# Editing a nanobody against an Actinomycetota helix-turn-helix protein

The target was a helix-turn-helix domain-containing protein from Actinomycetota, possibly just one domain of it.

Target sequence: MDEKVAKTPRPHMLDVDEVAELLRIKKGSAYEVIRKINAEQEARGRVVIRGRVRSDVFDALYFPEVD

Starting nanobody (VHH), numbered sequentially along the chain: QVQLQESGGGLVQAGGSLTLSCAVSGLTFIHYIMGWFRQAPGKEREFVAAIALTDRSAYYTDSVKGRFTISRDNAKNTVFLQMNSLKPEDTAVYYCAARDILNRLSRRSEEGYNYWGQGTQVTVSS

This is the structural model for those sequences.
């Protein structure tokens, strides 16, 4: 099994605690990260959930596989 | 008013080490990718390193990999560049720069960085 395509469960949506842990930041800062991303997503016409962020969007911004 | 202020430059012998610092004010620090660029005399400014929020999102130009480490202290609004095993070719003015995390231009491209410091001189003698 290729580690890059493994079936390891990763939630489709990340909550504030997951964002805080992934970025190693305080919970207050994680809320600010989610709010900023979701404001852009909403401005692009996408549905957002308060206090949560899509994991694919988050990963593209903070953990791009190729830069 | 956004300000980026570099410090820690100086003269050092080849093989030596320096730590550069950049104090950032006037922006919400966690929303910005921080970068270091450098410009040697007679050359164009070039990318050195960038970091989003954590060291897991740090990356470097090839010539400094394994020798330089970018880091940041989000509580103090400060970004650092630890430079080890310095070579004469590292001699340059080093610039701290900031860009919004949502910016879509390459993190290696200076055109994506909105705010710049005035630079700090690093001179590596042989």
């Amino acid at each position: 099994m290729d580690e890059k395509v493994a079936k390891t469960p990763r939630p489709h949506m990340l909550d504030v605690d997951e964002v805080a842990e992934l970025l190693r930041i305080k919970k207050g800062s994680a809320y600010e990260v989610i709010r900023k991303i979701n404001a852009e997503q909403e401005a692009r016409g996408r549905v957002v959930i308060r206090g949560r962020v899509r994991s694919d969007v988050f990963d593209a911004l903070y953990f791009p596989e190729v830069d | 008013q956004v300000q980026l202020q570099e410090s820690g430059g100086g003269l050092v012998q080849a093989g030596g080490s320096l730590t550069l610092s950049c104090a950032v004010s006037g922006l919400t620090f966690i929303h910005y990718i921080m970068g270091w660029f450098r410009q040697a005399p007679g050359k164009e400014r070039e990318f050195v390193a960038a970091i989003a929020l954590t060291d897991r999102s740090a990356y470097y130009t090839d010539s400094v990999k394994g020798r330089f480490t970018i880091s940041r202290d989000n509580a103090k609004n400060t970004v650092f560049l630890q430079m080890n095993s310095l070579k004469p070719e590292d001699t340059a003015v080093y610039y701290c720069a900031a860009r919004d995390i949502l910016n879509r231009l390459s993190r290696r491209s200076e055109e994506g960085y909105n705010y710049w410091g005035q630079g700090t001189q690093v001179t590596v003698s042989s």

All structures and binding effects here were computed, and none was measured experimentally.

## Candidate 1: tyrosine in place of Leu53

Leu53, in the binder's CDR2, rested against target Leu23, Ile25 and Tyr62. Modelled in complex with the target, the tyrosine variant seemed no different as a binder, so the starting design remained the parent sequence.

Tyr53 still touched target Leu23 and Tyr62 and hydrogen-bonded to the Leu23 backbone, but lost Ile25. Neighbouring contacts also shifted, and the gains and losses probably cancelled.

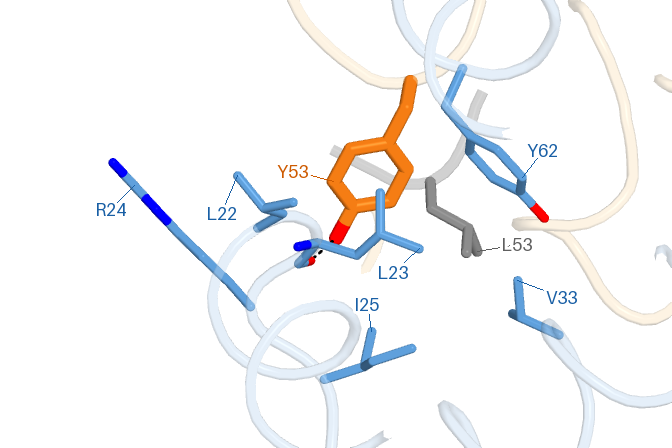
Tyrosine in place of Leu53 near target Leu23, Ile25 and Tyr62, with the old side chain gray, the new one orange and target residues blue. Throughout, dashed lines are the polar contacts of just the one model drawn; the text follows the consensus of the predictions, so the two can differ.

## Candidate 2: proline in place of Ile101

Ile101, in CDR3, lay against target Lys36 and Tyr62. Proline here was expected to lower affinity, and the edit was dropped.

The variant could not be placed reliably on the target. Proline has less reach than isoleucine and restricts the backbone, so it may have both removed packing and distorted the loop.

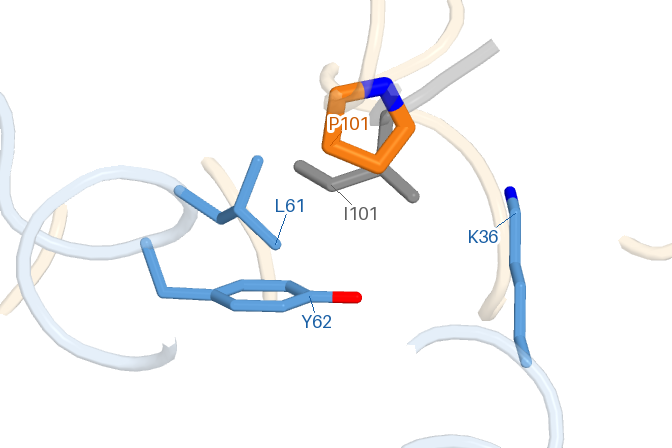
Proline in place of Ile101, with target Lys36, Leu61 and Tyr62.

## Candidate 3: asparagine in place of Ile30

Ile30, in CDR1, touched target Ser29. Computed against the parent sequence, the outcome with asparagine was negative for binding, and isoleucine stayed.

No dependable binding geometry emerged. A polar amide is costly to shield from water and may have been a poor substitute for a hydrocarbon side chain.

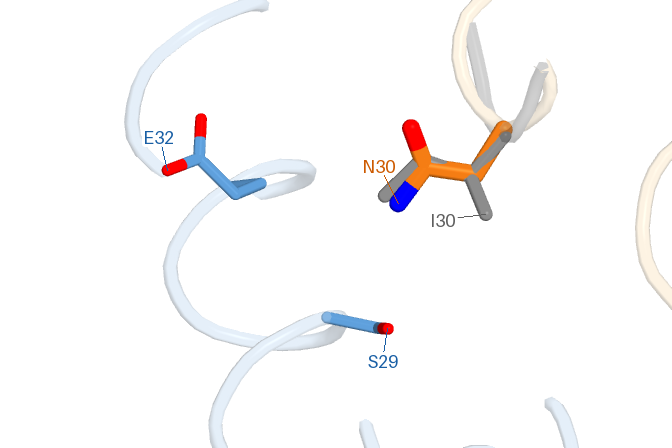
Asparagine in place of Ile30, overlaid on the parent sequence's pose near target Ser29 and Glu32.

## Candidate 4: threonine in place of Ile30

This edit changed the same CDR1 residue next to target Ser29. The modelled threonine variant was seemingly a weaker binder and was set aside.

Its placement was also uncertain. Threonine keeps isoleucine's branching but is smaller and polar, so both edits at this position suggested a need for nonpolar bulk.

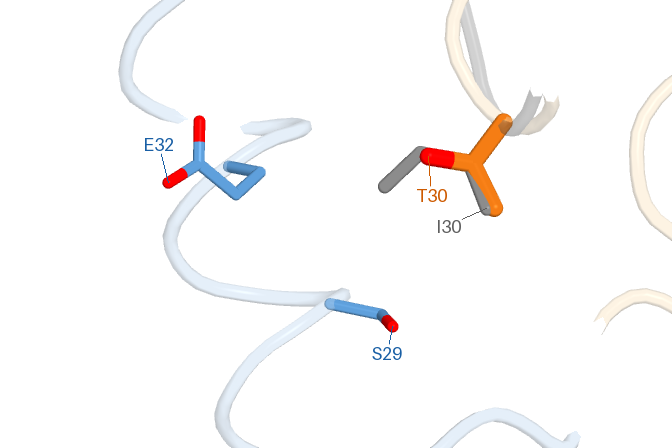
Threonine in place of Ile30, overlaid on the parent sequence's pose near target Ser29 and Glu32.

## Candidate 5: proline in place of Leu53

The parent sequence still had Leu53 against target Leu23, Ile25 and Tyr62. Proline here was expected to raise affinity, and this candidate became the parent sequence.

Pro53 touched only target Tyr62. Binder Ile30 moved from target Ser29 to Ile25, His31 gained Val33, and Thr54 moved from Leu23 to Phe63, while Arg107 lost its hydrogen bond to the Leu61 backbone. Since tyrosine's extra bulk had brought no predicted gain, proline perhaps helped by setting the shape of CDR2.

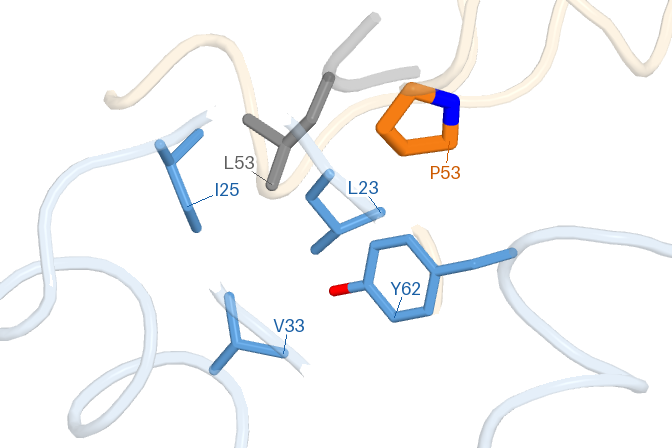
Proline in place of Leu53, with target Leu23, Ile25, Val33 and Tyr62.

## Candidate 6: leucine in place of Arg56

Arg56, in CDR2, had no persistent target contact in this parent sequence. The computed outcome with leucine was negative for binding, so arginine was kept.

The complex was too uncertain to interpret, and the contacts did not explain the loss. An exposed position may simply suit a charged side chain better than a greasy one.

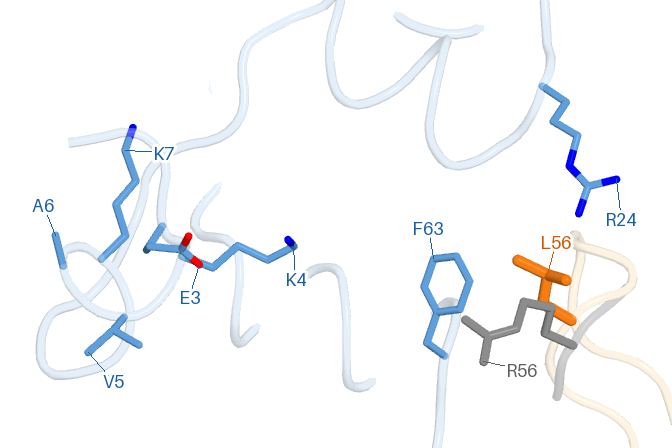
Leucine in place of Arg56, with target Glu3 through Lys7, Arg24 and Phe63.

## Candidate 7: leucine in place of Arg104

Arg104, in CDR3, formed a salt bridge with target Glu40 while sitting near the like charge of target Arg44. In the model, the leucine variant appeared to be a weaker binder, and it was discarded.

It had no well-defined position on the target. Leucine would relieve any repulsion from target Arg44, but the pairing with Glu40 was probably worth more.

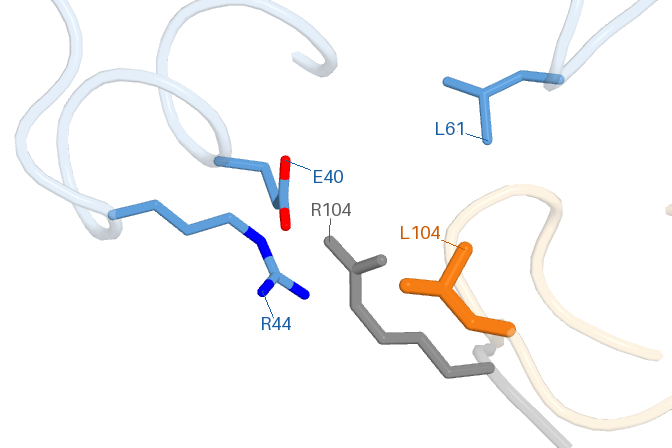
Leucine in place of Arg104, with target Glu40, Arg44 and Leu61.

## Candidate 8: leucine in place of Asp100

Asp100, in CDR3, made a salt bridge with target Lys36. Leucine here was expected to lower affinity sharply and was not carried forward.

No trustworthy pose was found. Leucine resembles aspartate in shape but has no charge, so it probably left the target's lysine without a partner amid nonpolar side chains.

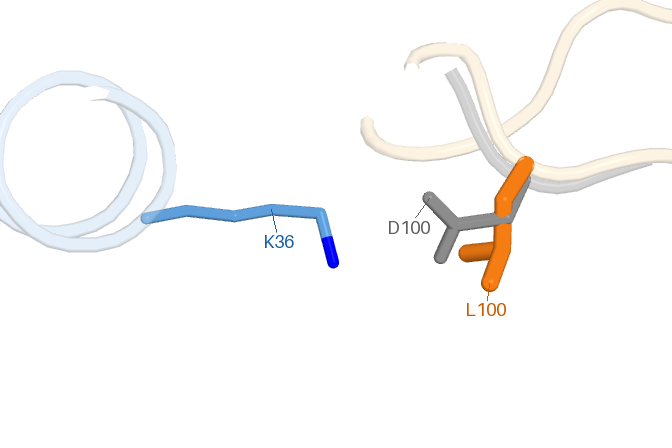
Leucine in place of Asp100, overlaid on the parent sequence's pose beside target Lys36.

## Candidate 9: phenylalanine in place of His31

His31, in CDR1, leaned on target Val33 and Lys36. Computed against the parent sequence, phenylalanine was roughly neutral for binding, and histidine stayed.

Phe31 kept those contacts and added target Glu32, while the backbone of binder Ile30 gained a hydrogen bond to target Tyr62. Either ring seemed able to cover this stretch of helix, and the additions brought no clear benefit.

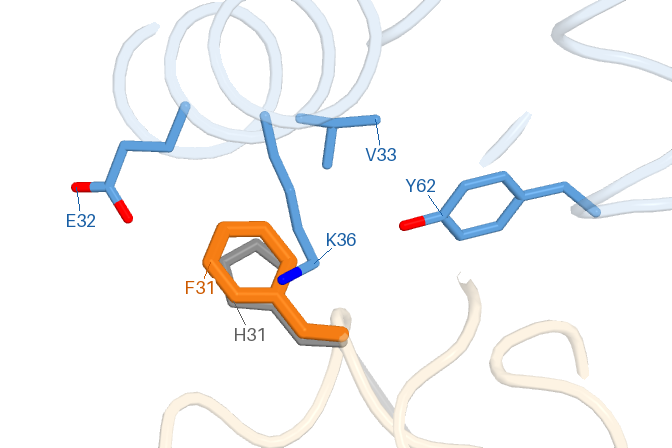
Phenylalanine in place of His31, with target Glu32, Val33, Lys36 and Tyr62.

## Candidate 10: alanine in place of Ile33

Ile33, in CDR1, made no lasting contact with the target. Modelled in the complex, the alanine variant was seemingly a stronger binder and became the parent sequence.

Ala33 made no steady contact either, but the interface shifted. The binder's Ile30 backbone hydrogen-bonded to target Tyr62, Ala52 met Pro64, and Tyr59 hydrogen-bonded to the Glu65 backbone. Binder Ile101 lost target Leu61, and Arg107 lost Pro64. The smaller side chain may have let CDR2 settle against the target's C-terminal loop.

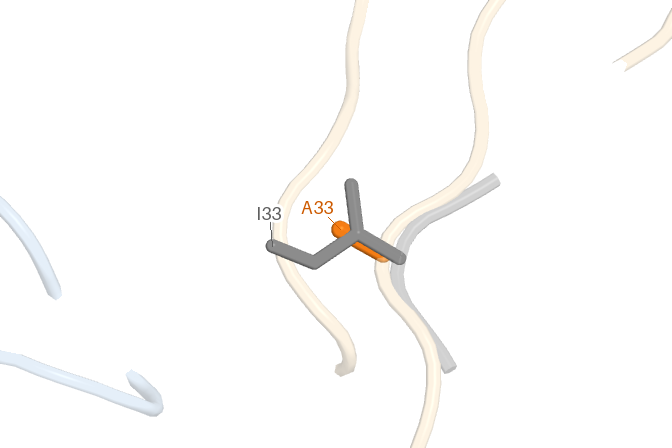
Alanine in place of Ile33, with no target residue close enough to be drawn.

## Candidate 11: glutamate in place of Leu102

Leu102, in CDR3, nestled against target Lys36, Glu40 and Leu61. Glutamate here was expected to reduce affinity greatly, so leucine was retained.

The variant's binding mode was unresolved. Although target Lys36 offered a positive charge, glutamate would also face Glu40 and the nonpolar Leu61. Repulsion and the cost of burying a charge probably dominated.

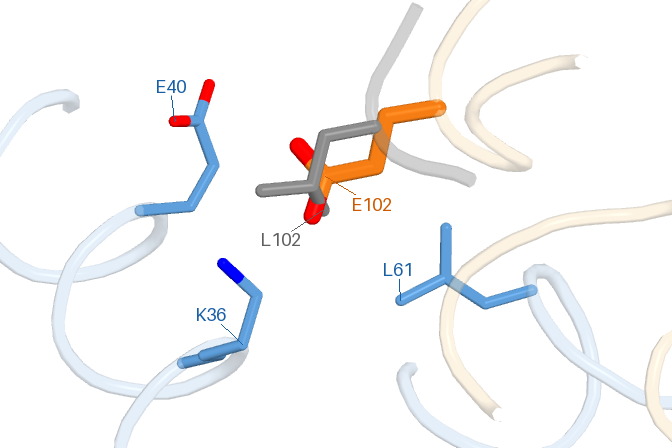
Glutamate in place of Leu102, with target Lys36, Glu40 and Leu61.

## Candidate 12: threonine in place of Asn103

Asn103, in CDR3, had no consistent contact with the target. The computed outcome with threonine was positive for binding, making this the new parent sequence.

Thr103 also lacked steady contacts, and nothing else at the interface explained the gain. It may have steadied the loop between binder Leu102 and Arg104.

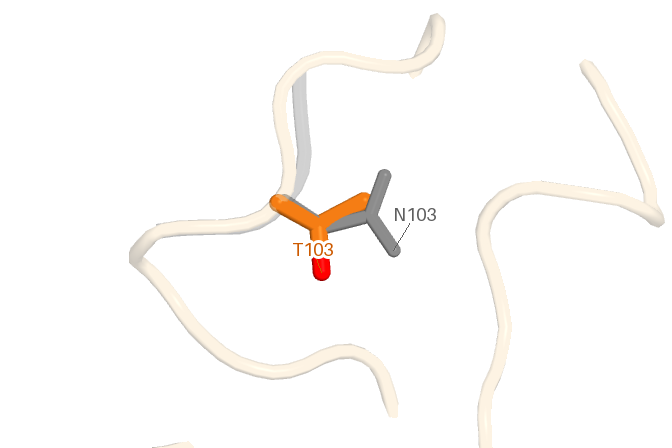
Threonine in place of Asn103, with no target residue near enough to show.

## Candidate 13: glycine in place of Arg104

Arg104 still paired with target Glu40, and here it also touched the similarly charged Arg44. The modelled glycine variant looked like a much weaker binder and was dropped.

Gly104 held no target contact, and a new contact between binder Arg107 and target Pro64 did not compensate. As with leucine, losing the salt bridge was a likely cause, and glycine may also have loosened the loop.

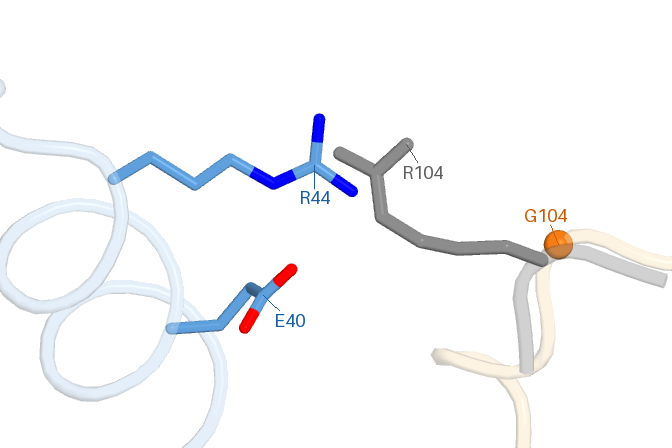
Glycine in place of Arg104, with target Glu40 and Arg44.

## Candidate 14: aspartate in place of Asn114

Asn114, near the end of CDR3, did not steadily touch the target. Aspartate here was expected to raise affinity, and the edit joined the parent sequence.

Asp114 made no steady contact either, so the interface offered no direct explanation. The added negative charge might have stabilized the binder's arginine-rich CDR3.

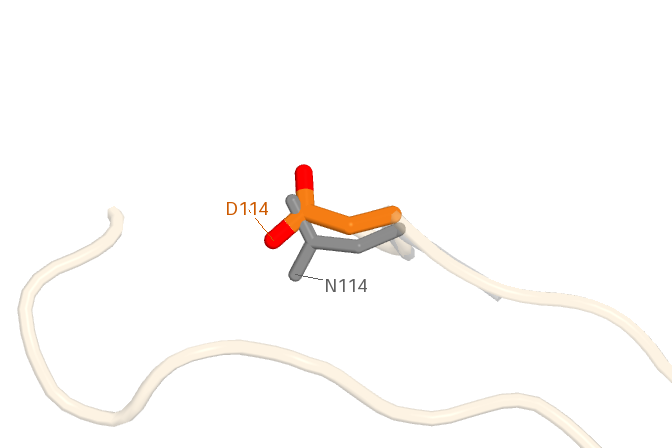
Aspartate in place of Asn114, with no target residue within drawing range.

## Candidate 15: histidine in place of Ser57

Ser57, in CDR2, touched target Pro64 and hydrogen-bonded to its backbone. Computed against the parent sequence, histidine was strongly negative for binding, and serine stayed.

His57 kept those interactions and added target Phe63, while binder Ile30 gained target Ile25. However, binder Thr54 lost its hydrogen bond to the target's Tyr62 backbone, Tyr59 stopped packing against Glu65, and Arg56 approached the positive Arg24. The larger ring probably pushed CDR2 out of alignment.

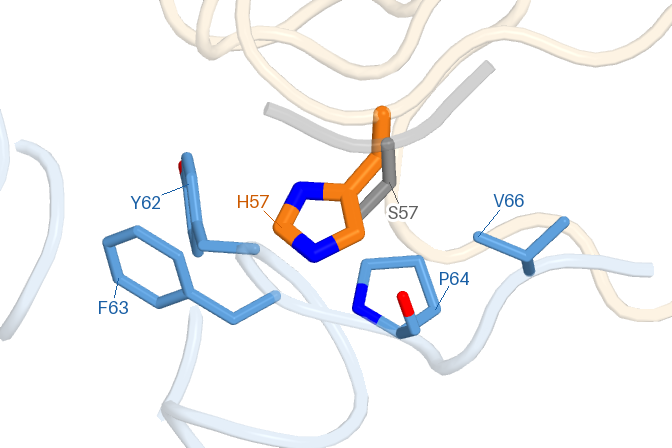
Histidine in place of Ser57, with target Tyr62, Phe63, Pro64 and Val66.

## Candidate 16: glycine in place of Thr54

Thr54, in CDR2, hydrogen-bonded to the backbone of target Tyr62 and lay against Phe63. The glycine variant, modelled with the target, seemed a weaker binder and was not kept.

Gly54 bonded to target Tyr62 through its own backbone but lost Phe63. Binder Ile30 lost its hydrogen bond to Tyr62, although it gained target Val33 and His31 gained Glu32. Reduced packing and a more flexible loop were plausible causes.

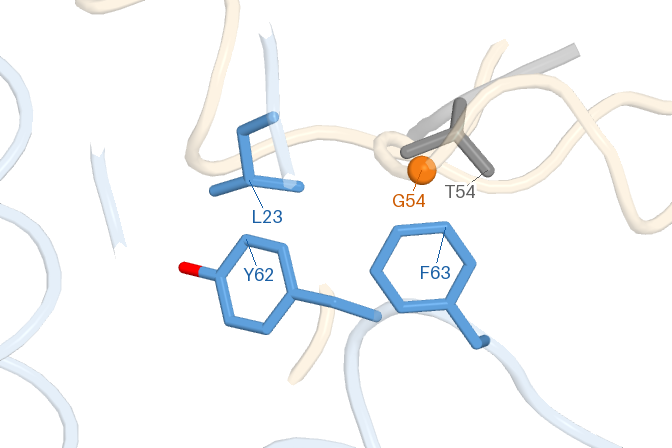
Glycine in place of Thr54, with target Leu23, Tyr62 and Phe63.

## Candidate 17: serine in place of Tyr59

Tyr59, in CDR2, hydrogen-bonded to the backbone of target Pro64 and Glu65 and lay along Glu65 and Val66. Serine here was expected to lower affinity substantially, leaving the parent sequence unchanged.

Ser59 touched only target Val66. Elsewhere, binder Arg107 gained a salt bridge with target Asp67, Arg104 touched Arg44, and Arg56 neared the like-charged Arg24. Serine has a hydroxyl too, but probably lacked the reach to put it against the target's backbone.

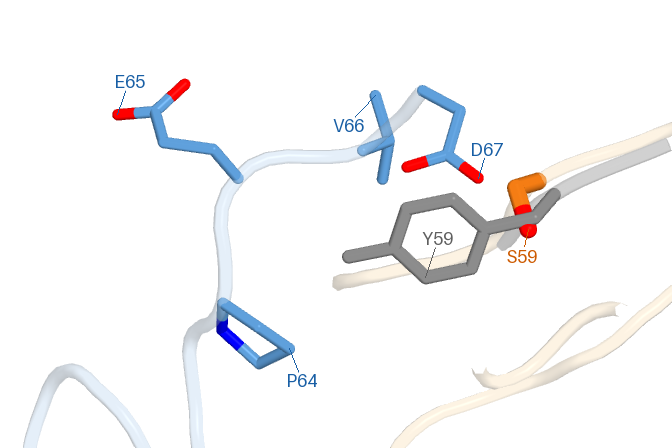
Serine in place of Tyr59, with target Pro64, Glu65, Val66 and Asp67.

## The final design and what the target wants

Candidate 14 was the best overall, carrying Ala33, Pro53, Thr103 and Asp114. It was predicted to bind far better than the starting design, with a confidently modelled interface.

Final sequence: QVQLQESGGGLVQAGGSLTLSCAVSGLTFIHYAMGWFRQAPGKEREFVAAIAPTDRSAYYTDSVKGRFTISRDNAKNTVFLQMNSLKPEDTAVYYCAARDILTRLSRRSEEGYDYWGQGTQVTVSS

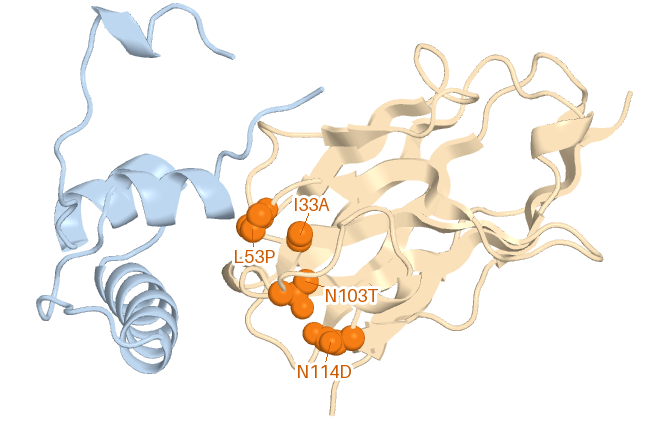
The whole final complex, with the target pale blue, the binder pale orange and side chains that differ from the start as orange spheres.

Along the target's Tyr62 to Val66 stretch, the predictions favored a closely fitting CDR2 that hydrogen-bonded to the backbone. That meant proline at binder position 53, threonine at 54, a small serine at 57 and tyrosine's long reach at 59. Arginine was preferred to leucine at 56, and in the final model it touched target Phe63. Nearby, binder Arg108 paired with target Asp67, though that position was never edited.

Around the target's helical Lys36 and Glu40, the predictions favored an acid at binder position 100, nonpolar side chains at 101 and 102, and arginine at 104. The role of that arginine was less certain, since the final model showed it near target Arg44 without the Glu40 salt bridge. In CDR1, isoleucine was favored at 30, and either ring tried at 31 served. Edits at 33, 103 and 114 improved predicted binding without steady target contacts, so supporting positions also deserved attention.

The changes to avoid, by these predictions, were small polar residues at binder position 30, proline at 101, an acid at 102, added bulk at 57, trimmed side chains at 54 or 59, and loss of charge at 56, 100 or 104.